# Shaping a minibinder for a Pseudoalteromonas protein

The target is a dienelactone hydrolase domain-containing protein from Pseudoalteromonas, and the sequence used here may cover just one domain. The site of interest is a patch of its surface made of helices and loops.

Target sequence: MQYIVASDIFGKTAHLSHFTRQLQGASTMVDPYQGQLQAVMSEQQQYDVFMTKCGHDHYHKKLNIIVSRIAKPTTIIGFSAGGAAAWRSQAAVKNPLIKKLIAFYPNQVRHHLDLVANVQCEFIFAKQEAHFDVDPIATRLAQQANVTCQLVEHGHGFMNPLSKCFDSVAYQQYSKYLSVENNRLLITEFPTM

The starting minibinder, 63 residues long: MKKKELVKFLKKIKKEYEKIMENPKEQKKTLKYARKYFSDFKSMSDDELIQTLFFLAFILLSS

Predicted complex (target, then binder):
Amino acid sequence: MQYIVASDIFGKTAHLSHFTRQLQGASTMVDPYQGQLQAVMSEQQQYDVFMTKCGHDHYHKKLNIIVSRIAKPTTIIGFSAGGAAAWRSQAAVKNPLIKKLIAFYPNQVRHHLDLVANVQCEFIFAKQEAHFDVDPIATRLAQQANVTCQLVEHGHGFMNPLSKCFDSVAYQQYSKYLSVENNRLLITEFPTM
Amino acid sequence: MKKKELVKFLKKIKKEYEKIMENPKEQKKTLKYARKYFSDFKSMSDDELIQTLFFLAFILLSS
Repeated sequence: MQYIVASDIFGKTAHLSHFTRQLQGASTMVDPYQGQLQAVMSEQQQYDVFMTKCGHDHYHKKLNIIVSRIAKPTTIIGFSAGGAAAWRSQAAVKNPLIKKLIAFYPNQVRHHLDLVANVQCEFIFAKQEAHFDVDPIATRLAQQANVTCQLVEHGHGFMNPLSKCFDSVAYQQYSKYLSVENNRLLITEFPTM
Repeated sequence: MKKKELVKFLKKIKKEYEKIMENPKEQKKTLKYARKYFSDFKSMSDDELIQTLFFLAFILLSS
């Protein structure tokens, strides 16, 4: 199993590199800034930079190119903007080697609820979102057979130390959990038991 | 480099996280201290080092 890890608006960061290195397989990080490290700034300031230098549609198109070139079975893991870009890419790119999407708090998915889950999709939503109610979004997505949703007791960005809602316990739990040989256990453990 | 002194420094960064995050002058002070007292950090760029310090403060101290 290979991995593509699509960053949030903070881009390529030390924590994302650490997360990626723990995965059991060849891994590629994707970010909005061509691998350029960003200055440490507030989340709002970083969002303004993201919208200027990339934008949601461009991030999706960038990820389309990358996933179309996948040559081995691949799991995509995306955070926030990267999770939403990956959701759009799994719908747009017909590559049978895309095996799974795991998306953390992908807020922009709320604008793309009509897309079909062509692969196994797992959404991990932050229960506390400032701009919209997550419950109806998760309910709508979970109507598809290939989609599972969790609403977790964390805020947006809980996997990133540069976010105000960072939760170090959650980061370690998900990093360890996703680093196991059998990522299929993650899907089995959350839907019903 | 003494691990106890690094841990003490990282605990201070964790405690002052928002102040350092939001204030470029505080970031510069933090980087200057890190490079002065911990030789492993001398060759890192400002952006690499501040992100590494935040990562270490939040991830390694929590384990």

On the target, the site takes in helical stretches around H15 and Y171, a loop from L37 to S42, and another loop from P161 to F166. Below, target residues are always marked as such, and all others belong to the binder.

Each step mutates the running best and is compared with it. At first that is the starting design, which has no reliably predicted position on the target. All structures and binding effects here are computed, and it would take experiments to confirm them.

## 1. What does S62M do near the binder's tail?

Predicted affinity stays about the same. This loop position trades a small hydroxyl for a longer, greasy side chain, but neither version docks convincingly, so there are no contacts to compare. The starting design remains the running best.

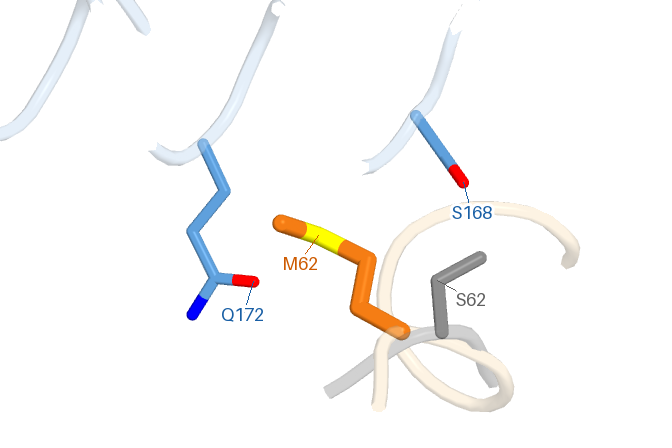
S62M is shown with target S168 and Q172, with the old side chain in gray, the new one in orange and target residues in blue. Here and below, any dashes link polar atoms that lie close in one sampled model; the text counts only contacts that most of the models share.

## 2. How do E22R and Q51T fare together?

They make a poorer predicted binder and are dropped. E22R reverses a charge in helix 1, while Q51T puts a shorter, branched side chain in helix 3. With the placement uncertain before and after, the structures cannot say why.

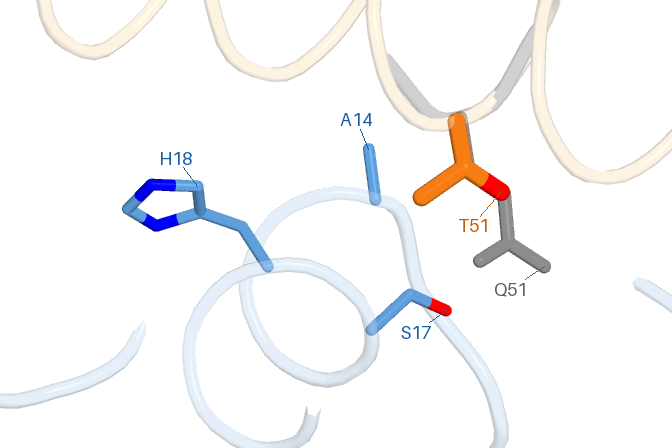
Q51T is shown with target A14, S17 and H18, with the old binder overlaid on the new pose.

## 3. What happens with M21F, I50V and F54Y?

Predicted affinity falls, so the starting design stays. Helix 1 gains an aromatic ring at position 21, while helix 3 gets a smaller side chain at 50 and an added hydroxyl at 54. There is still no dependable interface to explain the result.

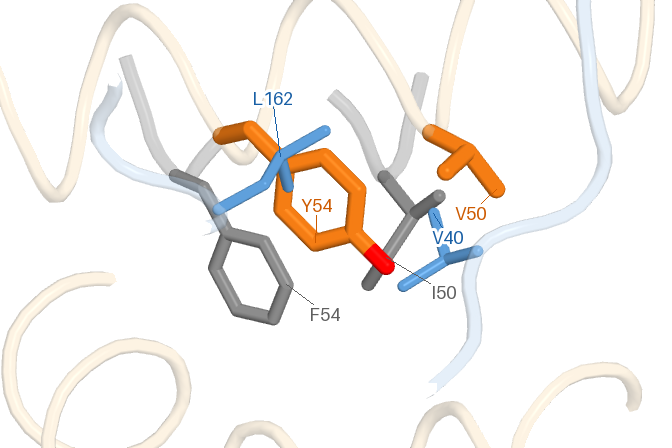
F54Y and I50V appear alongside target V40 and L162.

## 4. What comes of Y17W, F58M and L61G?

Predicted affinity rises, and this becomes the running best. Where its predecessor had no clear placement, this binder has a defined one. W17 in helix 1 hydrogen-bonds to the backbone of target P161 and lies against target L162, S163 and K164. M58 in helix 3 meets target P161 and F166, while G61 in the tail makes no lasting contact.

Tryptophan plausibly suits this target loop because it combines a broad packing surface with a ring NH that can donate a hydrogen bond. The three mutations arrive together, though, so none can take sole credit.

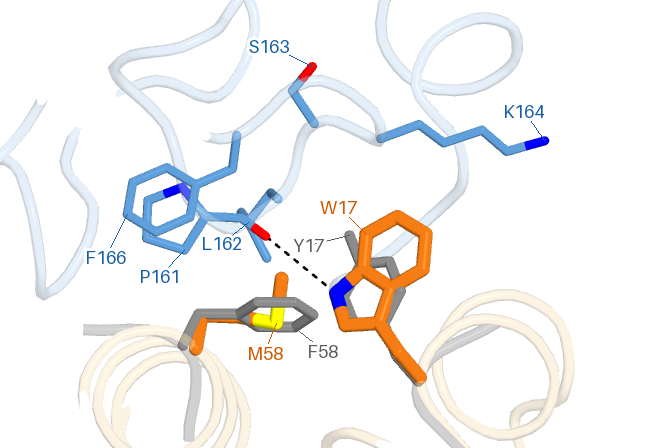
Y17W and F58M are shown with target P161 to K164 and F166, with the old binder overlaid on the new pose.

## 5. Where do D47A, Q51S and I59V lead?

They give a better predicted binder, and all three carry forward. A47 keeps the aspartate's contact with target L37 and adds target Q38. S51 retains the glutamine's contact with target T13 and its hydrogen bond to the backbone of target A14, but gives up the one to target Q38. V59 sits against target F166 and Y171 as isoleucine did, and its backbone now hydrogen-bonds to target Q172.

Elsewhere, M21, F54 and F55 lose touch with target M41, V40 and P161, respectively. Smaller side chains may let the binder settle differently, and removing a charge beside a leucine may also help.

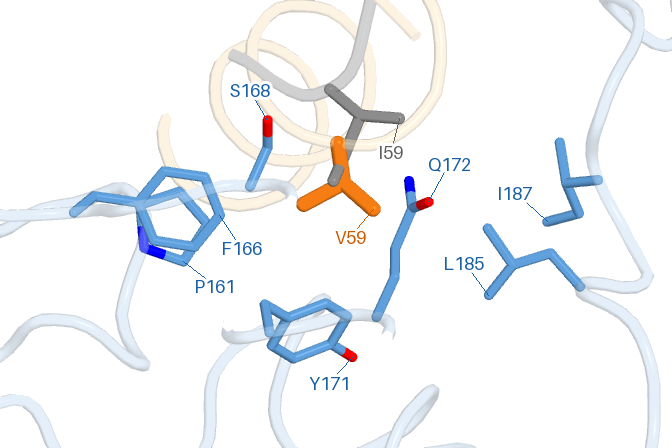
I59V is shown amid target residues including F166, Y171 and Q172.

## 6. What difference does I50M make?

Predicted affinity rises, and M50 joins the running best. Both side chains rest on target V40, so the visible changes lie elsewhere. M21 regains target M41, F54 regains target V40, and F55 reaches target Y171, while A47 lets go of target Q38 and S51 of target T13. Methionine is unbranched and flexible, which may help helix 3 seat its larger hydrophobic residues.

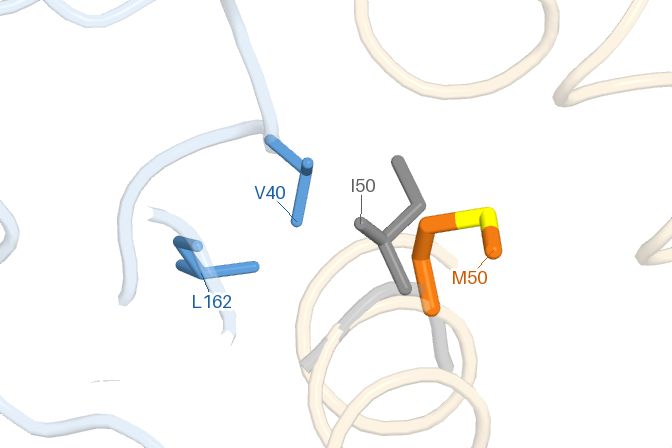
I50M appears with target V40 and L162.

## 7. How does the binder respond to S51T, F55Q and M58T?

Its predicted affinity falls sharply, and the mutations are discarded. In the running best, S51 bonds to the backbone of target A14, F55 nestles among target A14, H15, H18 and Y171, and M58 covers target P161 and F166. The variant can no longer be placed reliably. Making two hydrophobic contact residues polar is a likely cause, although the extra methyl group at 51 could contribute.

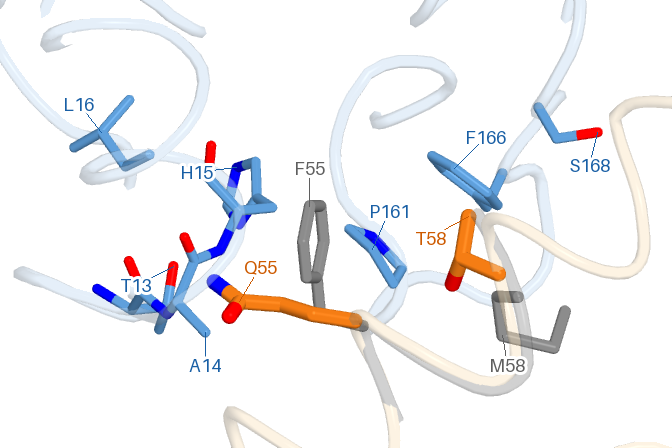
F55Q and M58T are overlaid on the earlier pose, near target residues including A14, H15, P161 and F166.

## 8. What about two arginines, A47R and S51R?

The result is a far poorer predicted binder, which is set aside. A47 had touched target L37 and S51 had bonded to the backbone of target A14, but with the arginines the whole docking becomes uncertain. Long, positively charged side chains may be hard to accommodate where helix 3 runs close to the target.

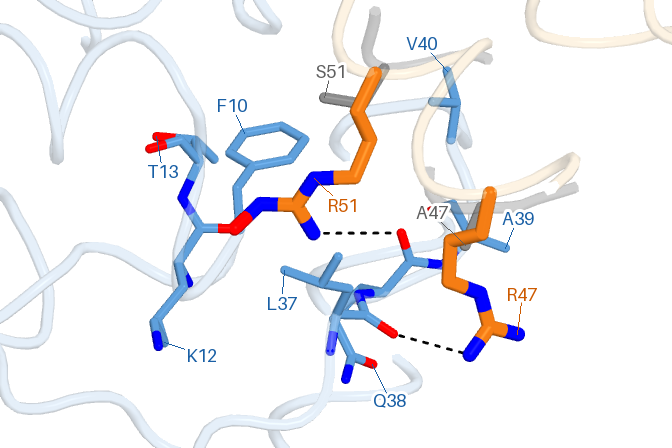
S51R and A47R are shown with target residues including T13, L37 and Q38.

## 9. What does M21K do on its own?

Predicted affinity falls steeply, so methionine stays. M21 lies against target V40, M41 and L162, bridging the site's two loops. Lysine only grazes target V40 and L162 to K164. The salt bridge from E18 to target K164 also disappears, as does the contact between V59 and target Y171.

The two side chains are similar in length, which suggests that the trouble is a charge in a hydrophobic patch.

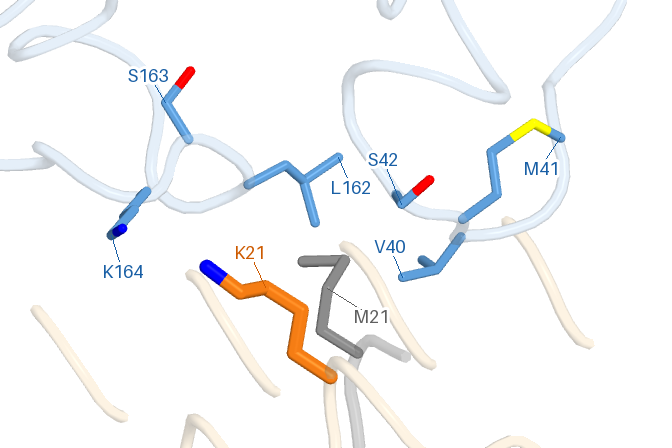
M21K is shown with target V40 to S42 and L162 to K164.

## 10. How do Q27R, A47Y and F55M play out?

This variant is a much poorer predicted binder and is not kept. Beforehand, Q27 in helix 2 hydrogen-bonds to the backbone of target V40, A47 touches target L37, and F55 lies against the target's helices. Afterward, no trustworthy arrangement emerges. A disrupted hydrogen bond, crowding at 47 or the missing ring at 55 could each be responsible.

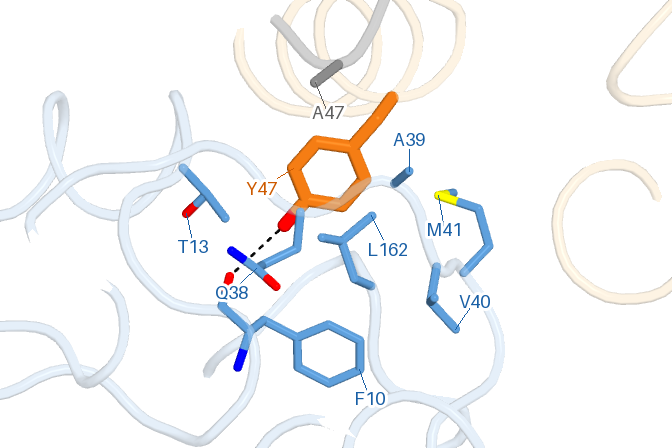
A47Y appears with target residues including T13, Q38, A39 and V40.

## 11. What do L60P and S62M do to the tail?

Together they raise predicted affinity and enter the running best. Neither L60 nor S62 had held a steady contact. Now the backbone of P60 hydrogen-bonds to target Q172, M62 leans on target H18, and neighboring V59 also packs against target Q172.

Proline restricts the backbone and may steady the tail. S62M alone made no clear difference in step 1, so any benefit from it probably depends on the proline or on an already docked binder.

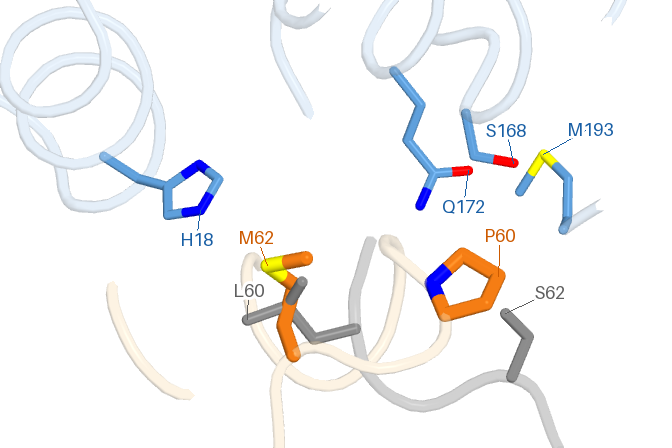
S62M and L60P are shown with target H18, S168, Q172 and M193, with the old binder overlaid on the new pose.

## 12. What follows from W17M, M50I and T52N?

Predicted affinity falls a long way, leaving the running best unchanged. M17 keeps only target L162, losing tryptophan's hydrogen bond to target P161 and its contacts with target S163 and K164. I50 still touches target V40, and position 52 just brushes target A14 either way. M21 also loses target M41.

The shrunken footprint at 17 is an obvious suspect, but M50I reverses the favorable mutation of step 6 and may share the blame.

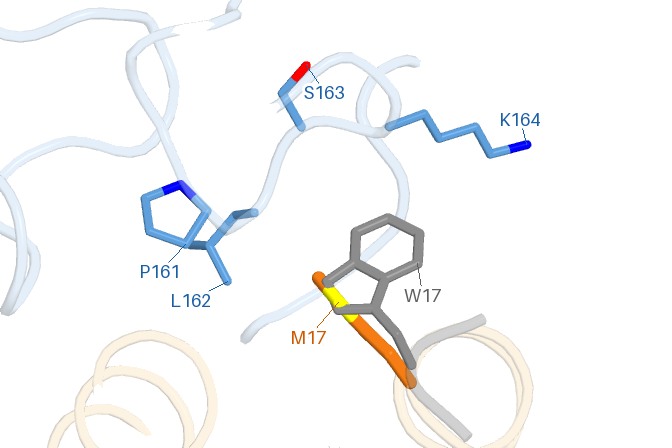
W17M is shown beside target P161, L162, S163 and K164.

## 13. How do W17F, S51Q and M62A compare with the running best?

They make a poorer predicted binder and are left behind. F17 preserves the packing against target L162, S163 and K164, but its ring has no donor for the bond to target P161. Q51 touches target T13 and bonds to the target backbone at Q38 instead of A14. A62 loses target H18, while Q27 gains packing against target V40.

The setback is smaller than in step 12, consistent with an aromatic ring doing part of tryptophan's job, though the accompanying mutations differ.

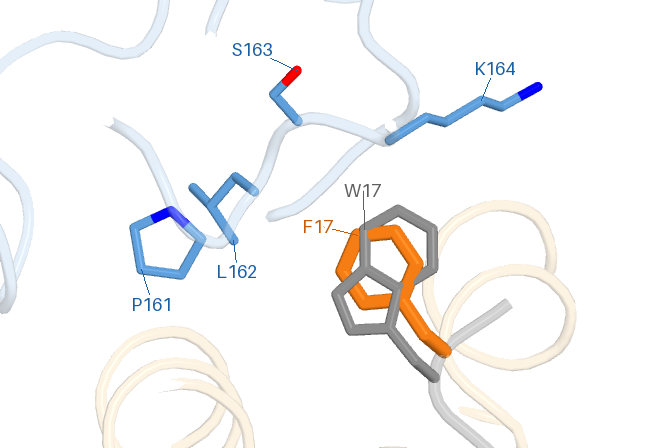
W17F is shown beside target P161, L162, S163 and K164.

## 14. What is the effect of F54Q?

Predicted affinity falls dramatically, and phenylalanine is retained. F54 spans target V40 and L162, whereas the glutamine variant has no convincing position on the target. A polar amide probably cannot replace a broad nonpolar ring between these greasy side chains. As a lone mutation, this is direct evidence that position 54 matters to the prediction.

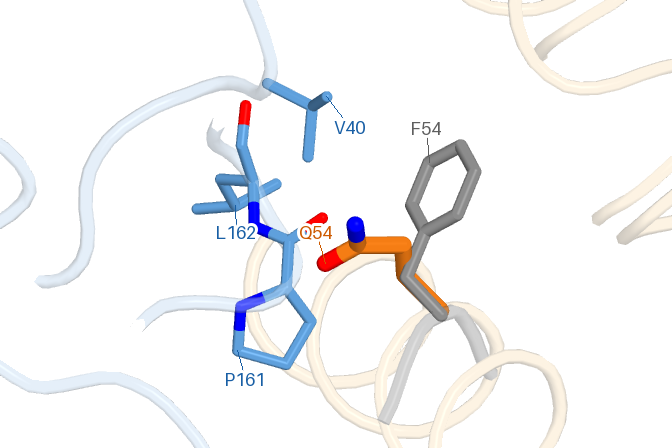
F54Q appears with target V40, P161 and L162.

## 15. What happens with E18R, M21R and F55L?

The design becomes a far poorer predicted binder, and none of the three is kept. R18 loses the glutamate's salt bridge to target K164 and finds no steady partner. R21 still touches target V40, but replaces packing against target M41 and L162 with hydrogen bonds to their backbones. L55 holds target A14, H15 and H18 but misses target Y171. Elsewhere, Q27 gains packing with target V40 as F54 loses it, and P60 picks up target S168.

The new hydrogen bonds apparently cannot offset the lost packing and the added positive charge near target K164.

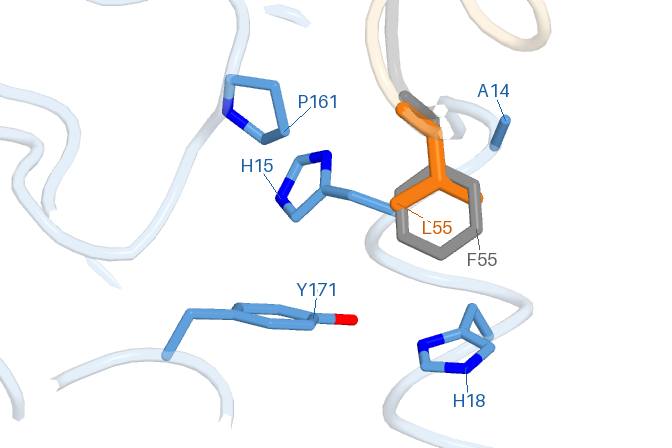
F55L is shown with target A14, H15, H18, P161 and Y171.

## 16. Where do E5L and M21I take the design?

Predicted affinity rises, and both mutations are kept. Position 5 in helix 1 has no steady target contact in either form, and I21 meets the same target V40, M41 and L162 as methionine did. The contacts therefore do not explain the gain. Unlike lysine and arginine, isoleucine does keep position 21 hydrophobic, but its effect cannot be separated from that of E5L.

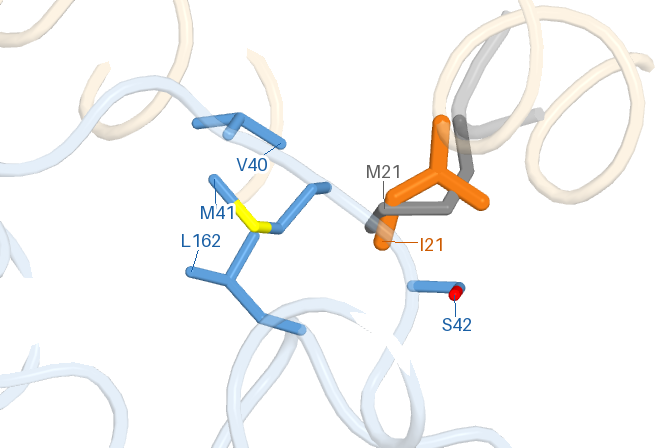
M21I appears with target V40, M41, S42 and L162.

## What this target wants from a binder

The design from step 16 is the overall best, a far better predicted binder than the start, with a confidently modelled interface. It carries E5L, Y17W, M21I, D47A, I50M, Q51S, F58M, I59V, L60P, L61G and S62M.

Final sequence: MKKKLLVKFLKKIKKEWEKIIENPKEQKKTLKYARKYFSDFKSMSDAELMSTLFFLAMVPGMS

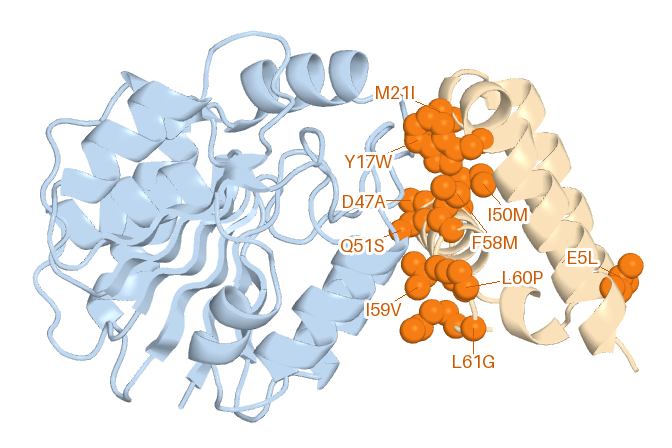
The final complex is shown with the target in pale blue, the binder in pale orange and the side chains that differ from the start as orange spheres.

The predictions favor hydrophobic cover over target V40, M41 and L162, supplied by isoleucine or methionine at 21, methionine at 50 and phenylalanine at 54. These positions have the firmest evidence, since each was mutated alone.

Combined mutations suggest the rest. Tryptophan at 17 offers both packing and a bond to the backbone of target P161, and glutamate at 18 pairs with target K164. Phenylalanine at 55 fits against the target's helices, with nonpolar residues at 58 and 59 covering target F166. Around the edges, the favored designs have small side chains at 47 and 51, glutamine at 27 bonding to the target backbone, and a tail whose P60 and M62 reach target Q172 and H18.

The predictions argue against positive charge at 21 and a polar replacement for F54. More tentatively, they also disfavor reversing the charge at 18, shrinking W17, putting bulky residues at 47 and 51, and making 55 and 58 polar.